The target, a bacterial 2-phospho-L-lactate guanylyltransferase, posed a problem of mixed chemistry. Its site combined aromatic and aliphatic side chains with charged residues and exposed loop backbone, so a binder had to cover nonpolar surface while accommodating polar groups.

Target sequence: MNKLGIFVKQPTAGRVKTRLARDIGDENAAALYEAFLQSVTLRFAATGDQRSLCYAPAEATPYFEQLAGADYQLWQQPEGDLGARLHGFFAEHLVAAEDRVIVIGSDSPTLPEEYIERGFELLNEADCVVGPAADGGYYLIGMRGRLLPIFAGIAWSGATVLGQTVSRIVDAGATLAMLPVWYDVDTAEDLRLLRGHVRALRHAQSPLNLDAVAQILDKLTDDPY

Starting minibinder, 63 residues: SDEAYEFAKIFREMADELNISDDDAEDLVNKLYDIFDEEDDPVEAIIKFFEKFPEFLKERRNR

The two are predicted to dock like this:
């Protein structure tokens, strides 16, 4: 089975997008992140055979029950760092030898569905797949069949996350396929990039589900930060 | 084409907001035109452009 996990946080003002909030304020940053969640969940609602919203914190269950609707299962992130959380999701979902599991973040609102579909296709031939983020991490990580110990001892802050993870994959003797680079939105500079991107997609009449994101971006343009 | 020209205008405005130099903005626009020569679907052309643009921006800021 093709199984997709989307790692998500409750869009609470002051607790999400805190770097960006320094430039646009806590309320706008939370509203922007909530628009990302709406866009991403709508876009991937039919992607793969099984889909999970991998959420935090634990008390956000009612929020994510509503967001998930009938399209997503809920998976509560365990305690621990991102490595423990990722490992836990793969450990629970790599059940049969033919299972292909992909995890994505929720900070890349423009991520095309075709990248995730291509990721599942690449897992027909490779043990792992990675979608590298422009900031030195990854927006996507996937495995097939056997759980690999690729998240242990990773320093999750900074620009070396991708390199450390690739080293773990190589050390495990696993094969790796790569998707194209994509960007996360974390800074005011990323937001300006996103604005141009969304304007271009709207001009092209793209079917990407970006209306909620576009509305927040239009508000921020009219009242510049 | 007219379509590529309209996208070039959007991306030049984006480059200005990002404080990208005129020379670097010209390099980006030339990449856009190259992509549109190869890709007929404007949504796919935009995807291909943004595969390279964030990395290009990071390299220029590190100079």
């Amino acid at each position: 089975m093709n199984k997709l996990g989307i790692f998500v946080k409750q869009p609470t003002a002051g607790r999400v997008k805190t770097r960006l909030a320094r430039d646009i304020g806590d309320e706008n940053a939370a509203a922007l992140y909530e628009a990302f969640l709406q866009s991403v969940t709508l876009r991937f609602a039919a992607t793969g055979d099984q889909r999970s919203l991998c959420y935090a914190p634990a008390e956000a269950t009612p929020y994510f029950e509503q967001l998930a609707g009938a399209d997503y299962q809920l998976w509560q992130q365990p305690e621990g760092d991102l490595g423990a959380r990722l490992h836990g999701f793969f450990a629970e979902h790599l059940v049969a030898a033919e299972d292909r599991v992909i995890v994505i973040g929720s900070d890349s609102p423009t991520l095309p569905e075709e990248y995730i579909e291509r990721g599942f296709e690449l897992l027909n031939e490779a043990d792992c797949v990675v979608g590298p983020a422009a900031d030195g991490g990854y927006y996507l990580i996937g495995m097939r069949g056997r759980l690999l110990p690729i998240f242990a001892g990773i320093a999750w802050s900074g620009a070396t996350v991708l390199g450390q993870t690739v080293s773990r994959i190589v050390d495990a003797g696993a094969t790796l396929a790569m998707l194209p680079v994509w960007y996360d939105v974390d800074t005011a500079e990323d937001l300006r990039l996103l604005r141009g991107h969304v304007r271009a997609l709207r001009h092209a009449q793209s079917p990407l589900n970006l209306d909620a994101v576009a509305q927040i971006l239009d508000k921020l343009t009219d009242d510049p930060y | 084409s007219d379509e590529a020209y309209e996208f070039a205008k959007i991306f030049r405005e984006m480059a200005d907001e990002l404080n990208i130099s005129d020379d670097d903005a010209e390099d980006l626009v030339n990449k856009l035109y190259d992509i549109f020569d190869e890709e007929d679907d404007p949504v796919e052309a935009i995807i291909k452009f943004f595969e390279k643009f964030p990395e290009f921006l990071k390299e220029r800021r590190n100079r």

All structures and binding outcomes here were computed by a model, and none was measured experimentally. Each variant was built on the current lead, the best design up to that point.

## Variant 1: P54->L

P54->L, in binder helix 3, was predicted to be neutral. Proline lay against target Y183 and L193, whereas leucine covered the target loop at V181, W182 and Y183. Binder helix 1 meanwhile lost contact with target H203 and A204, possibly offsetting any gain. The starting design remained the current lead.

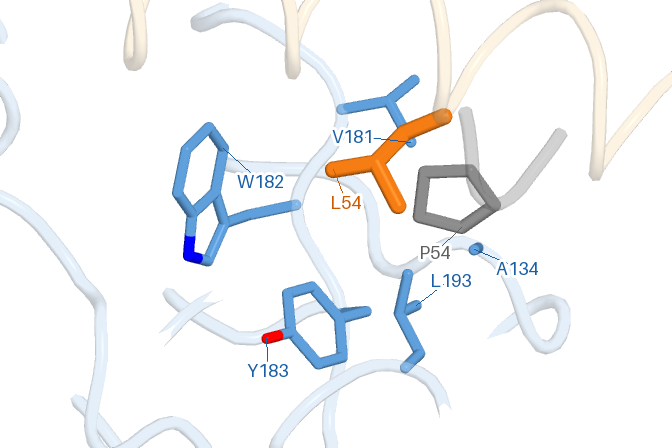
P54->L near target V181, W182, Y183 and L193, with the old side chain gray, the new one orange and target residues blue. The close-ups each come from a single predicted structure, whose polar contacts are dashed; the discussion ignores those that don't recur across predictions.

## Variant 2: K58->A

With K58->A in helix 3, the modelled interaction got weaker, and lysine was kept. It had touched target A134 and hydrogen-bonded to its backbone. Alanine's side chain cannot form that bond, a plausible cause, although the variant could not be placed reliably on the target.

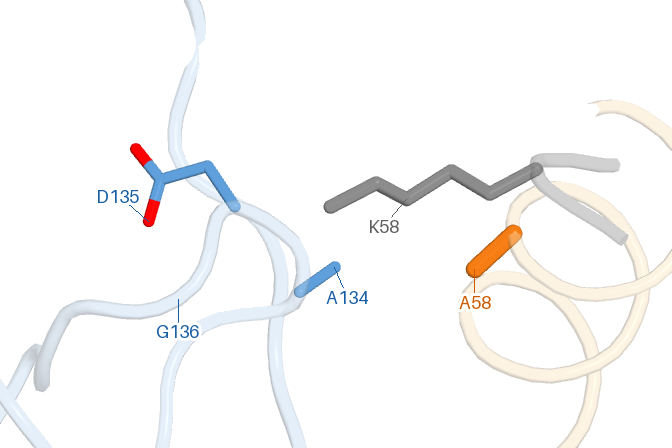
K58->A beside target A134, D135 and G136.

## Variant 3: I47->Q

The helix 3 substitution I47->Q was expected to give a much stronger binder, which became the current lead. Isoleucine had packed against target P112, Y115 and W182. Glutamine retained W182, reached target L201, and hydrogen-bonded to target H197 and the T110 backbone. Its amide probably satisfied polar groups that a hydrocarbon could not.

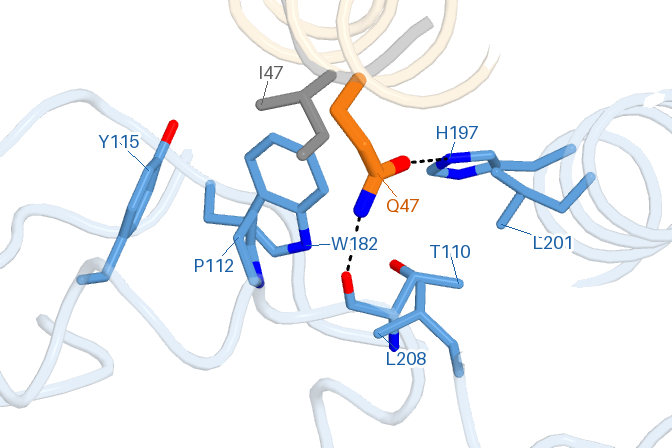
I47->Q among target T110, P112, W182, H197 and L201.

## Variant 4: E17->W

E17->W, in helix 1, was predicted to be strongly deleterious and was discarded. Glutamate had only grazed target R192 and R195, and the variant gave no trustworthy bound arrangement. The bulky ring may have fitted poorly, but the contacts did not explain so large a loss.

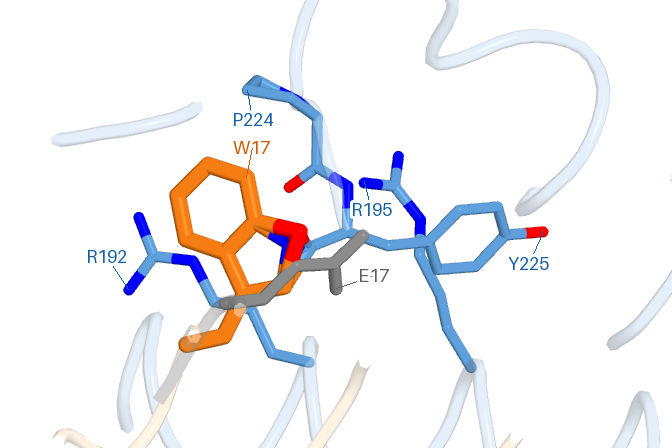
E17->W near target R192, R195, P224 and Y225.

## Variant 5: L18->N

The modelled interaction weakened with L18->N in helix 1, so leucine stayed. Both side chains touched target E189, leaving no explanation in the contacts. Asparagine's lower preference for helices may have contributed.

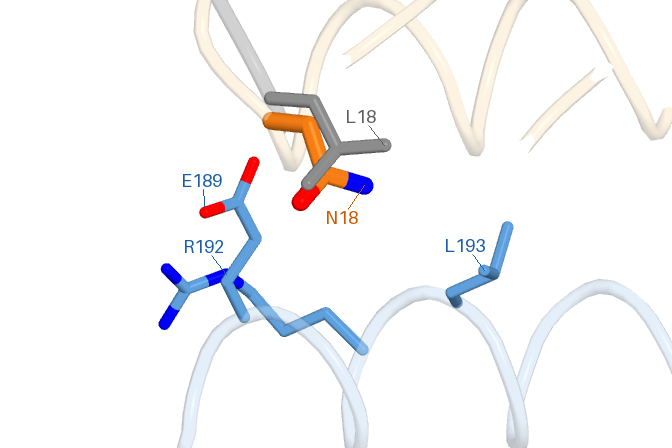
L18->N beside target E189, R192 and L193.

## Variant 6: V43->A and F50->M

Pairing V43->A with F50->M in helix 3 was expected to make a weaker binder, and the pair was dropped. Alanine kept valine's contact with target S206. Methionine kept phenylalanine's contacts with target W182, L193 and H197 and added Y183. The extra contact brought no net benefit, and neither substitution could be blamed individually.

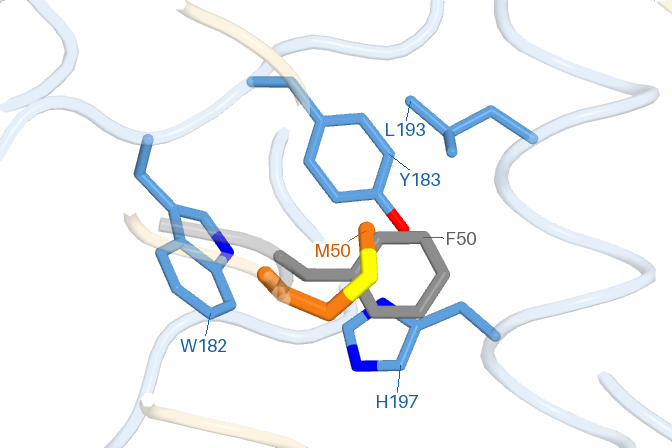
F50->M against target W182, Y183, L193 and H197.

## Variant 7: P54->L

P54->L, now alongside binder Q47, was predicted to be strongly beneficial and was carried forward. Proline had touched only target Y183, while leucine spanned V181, W182 and Y183. Binder R61 gained a hydrogen bond to the backbone of target A134 as binder K58 stopped packing there.

The larger nonpolar side chain probably covered the loop better, and this time no contact with target L193 was traded away. A substitution's value can depend on the rest of the design.

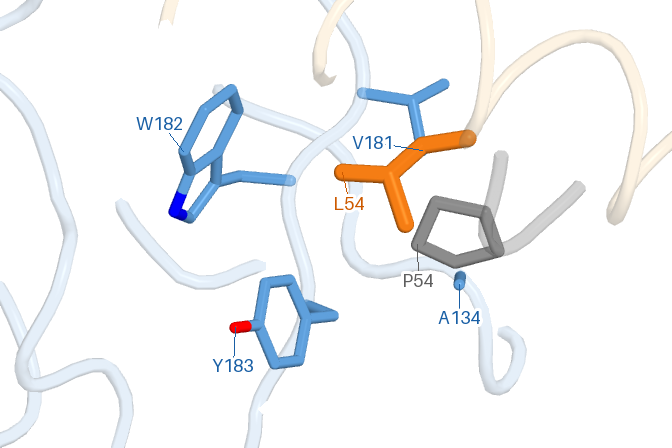
P54->L alongside target A134, V181, W182 and Y183.

## Variant 8: E51->D

E51->D in helix 3 made the modelled interaction much weaker and was rejected. Aspartate preserved the hydrogen bond to target Y115 but lost the packing against P180. Binder Q47 also exchanged target T110, W182 and H197 for E114. With the charge unchanged, glutamate's extra methylene seemed to supply necessary reach.

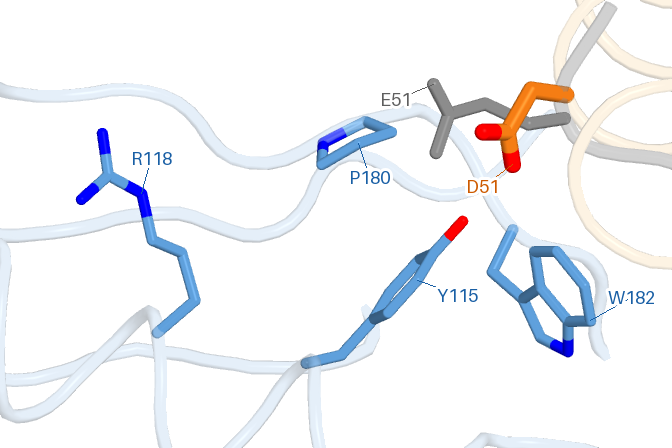
E51->D near target Y115, R118, P180 and W182.

## Variant 9: E3->P

Predicted binding was essentially unchanged by E3->P, which was not adopted. Neither residue made a lasting contact with the target. Proline often disrupts helices, but was probably tolerated this near the start of helix 1.

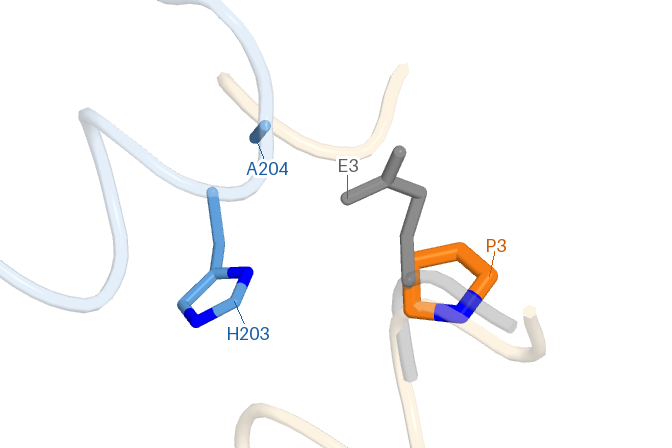
E3->P with target H203 and A204.

## Variant 10: I10->A

The I10->A variant, altered in helix 1, was expected to be a weaker binder and was set aside. Isoleucine had rested on target G196, R199 and A200, whereas alanine held no stable contact. Binder Q47 and R61 also lost their earlier hydrogen bonds, though Q47 found target E114. Glycine and alanine leave a shallow hollow on a helix, which a larger side chain presumably filled better.

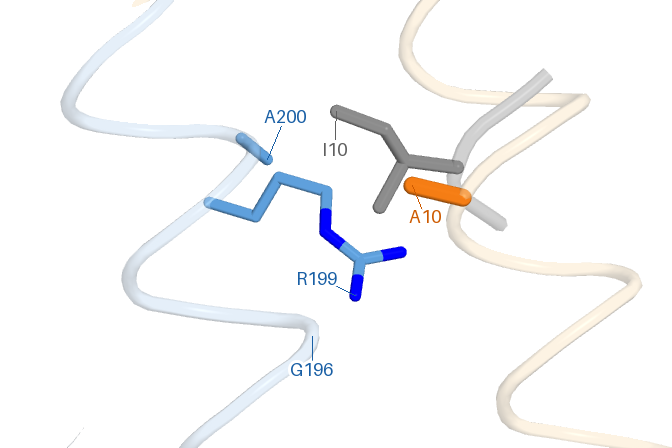
I10->A opposite target G196, R199 and A200.

## Variant 11: V43->A

On its own, V43->A was predicted to be neutral, and valine remained. Alanine kept target S206 but lost L208, suggesting that this loop contact mattered little. The result cast some suspicion on F50->M in variant 6, although the current lead had changed since then.

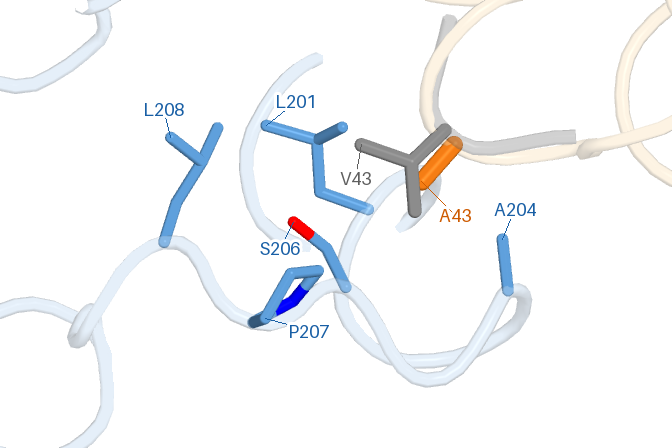
V43->A beside target A204, S206 and L208.

## Variant 12: E3->P and L54->P

Together, E3->P and L54->P weakened the modelled interaction, and neither was retained. Binder position 3 still had no lasting partner. Proline at 54 gave up target V181 and W182, keeping Y183 and adding L193. Because E3->P alone had been neutral in the same design, losing leucine was the likely cause.

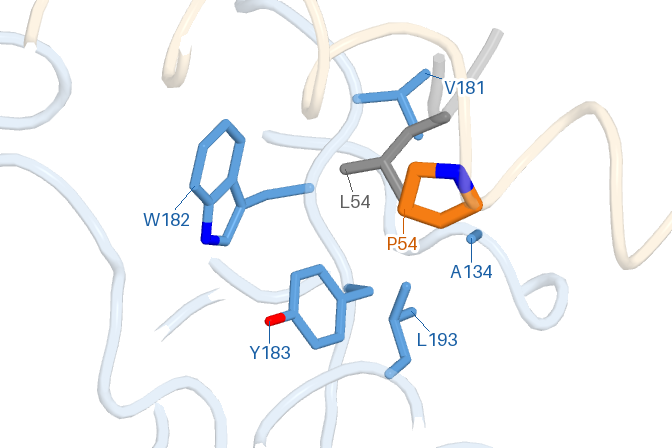
L54->P near target V181, W182, Y183 and L193.

## Variant 13: E17->R

The charge reversal E17->R left the modelled interaction about as strong, and the current lead stood. Glutamate had brushed target R192, while arginine touched target Y225 and hydrogen-bonded to the P224 backbone. Contacts with a possibly mobile chain end may have been worth little. Binder Q47 switched its hydrogen bonding from target T110 and H197 to E114, so those original partners appeared replaceable.

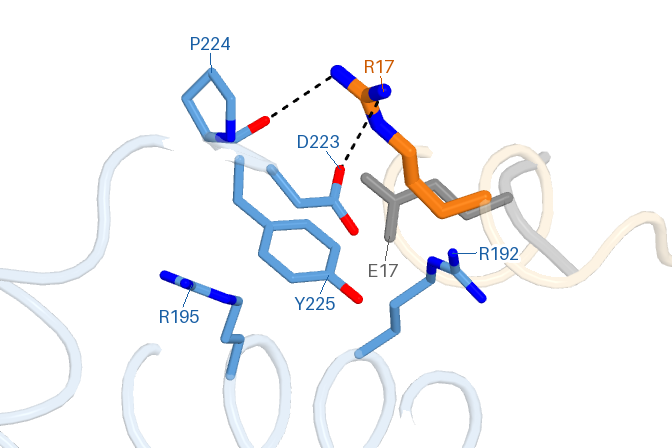
E17->R with target R192, R195, P224 and Y225.

## Variant 14: V43->H

No appreciable change in binding was expected from V43->H, which was not kept. Histidine preserved valine's contacts with target S206 and L208, added P207 and hydrogen-bonded to S206, while binder P42 lost target A204. As with alanine, the position seemed tolerant.

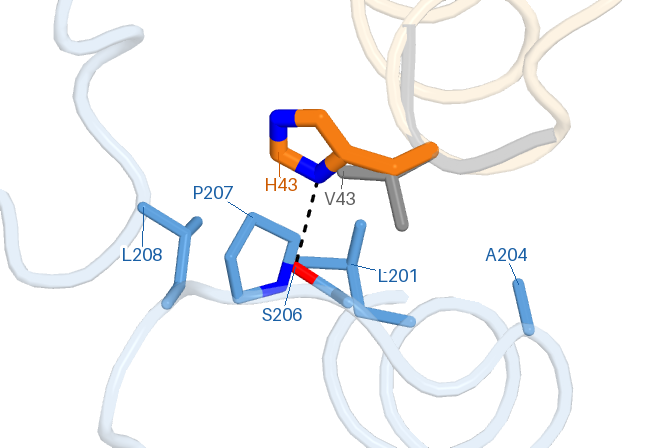
V43->H beside target S206, P207 and L208.

## Variant 15: E44->K and F50->M

Combining E44->K and F50->M in helix 3 was predicted to be beneficial, and both entered the current lead. Binder E44 had sat close to the like-charged target E114, which lysine only just touched. Methionine retained target W182 and H197 and added L193, and binder Q47 again shifted its hydrogen bonding to E114.

Relief of charge repulsion was a plausible explanation, especially as F50->M had appeared in an unfavorable pair earlier. Neither substitution was tested alone, however, so the credit belonged to the combination.

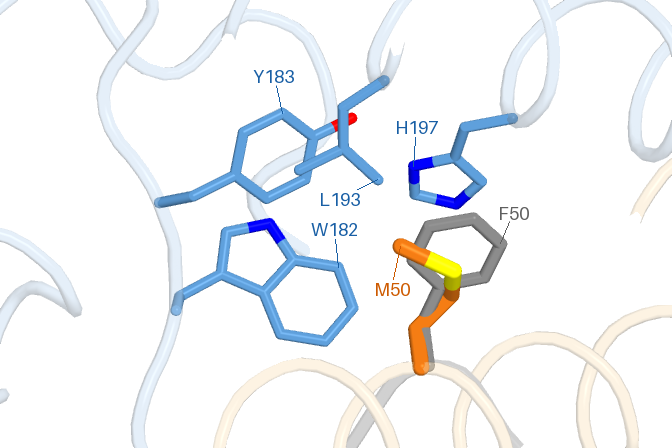
F50->M among target W182, Y183, L193 and H197.

## Variant 16: Q47->Y and L54->E

With Q47->Y and L54->E, the design was expected to be a much weaker binder and was discarded. Tyrosine lost glutamine's hydrogen bond to target E114, but bonded to the T110 backbone and added packing against T110, H197 and L201. Glutamate touched the same target residues as leucine: V181, W182 and Y183. Placing a charge on that largely nonpolar patch may have been costly, or tyrosine may have crowded its surroundings. The effects could not be separated.

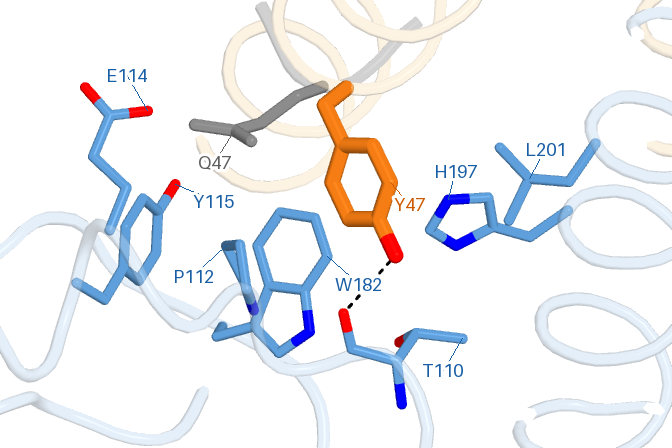
Q47->Y among target T110, P112, E114, W182 and H197.

## Variant 17: E6->Q

E6->Q in helix 1 was predicted to be neutral, so glutamate stayed. Both residues leaned on target H203, suggesting that this contact did not depend on charge.

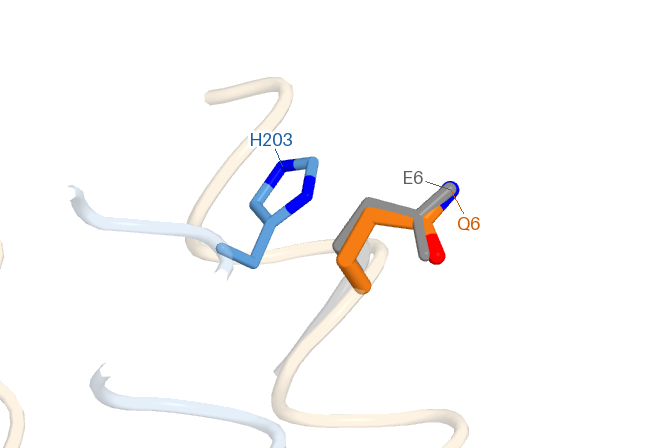
E6->Q next to target H203.

## What the predictions favored

The best design was variant 15, carrying E44->K, I47->Q, F50->M and P54->L. It was expected to be a much stronger binder than the start, and its interface was modelled with confidence.

Final sequence: SDEAYEFAKIFREMADELNISDDDAEDLVNKLYDIFDEEDDPVKAIQKFMEKFLEFLKERRNR

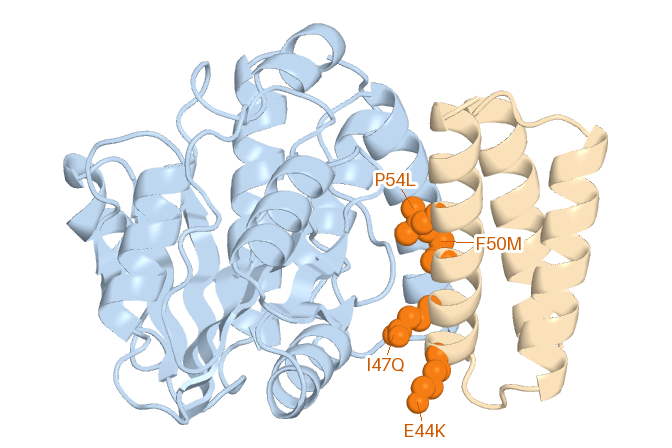
The final complex, with the target pale blue, the binder pale orange and side chains that differ from the start as orange spheres.

In binder helix 3, the predictions favored glutamine at 47, able both to pack and to hydrogen-bond, together with nonpolar leucine at 54 against target V181 to Y183. They preferred glutamate's length at 51, by target Y115 and P180, and lysine over alanine at 58. Lysine at 44, near target E114, and methionine at 50, against target W182, L193 and H197, were favored as a pair.

In helix 1, they favored large aliphatic residues at 10 and 18. Salt bridges from binder E13 to target R199, and from binder R60 and R61 to target E189, were present but never varied. Binder positions 3, 6 and 43 tolerated the single substitutions tried.

The predictions argued against shortening binder residues 10, 51 or 58, placing tryptophan at 17 or asparagine at 18, restoring proline at 54, and combining tyrosine at 47 with glutamate at 54.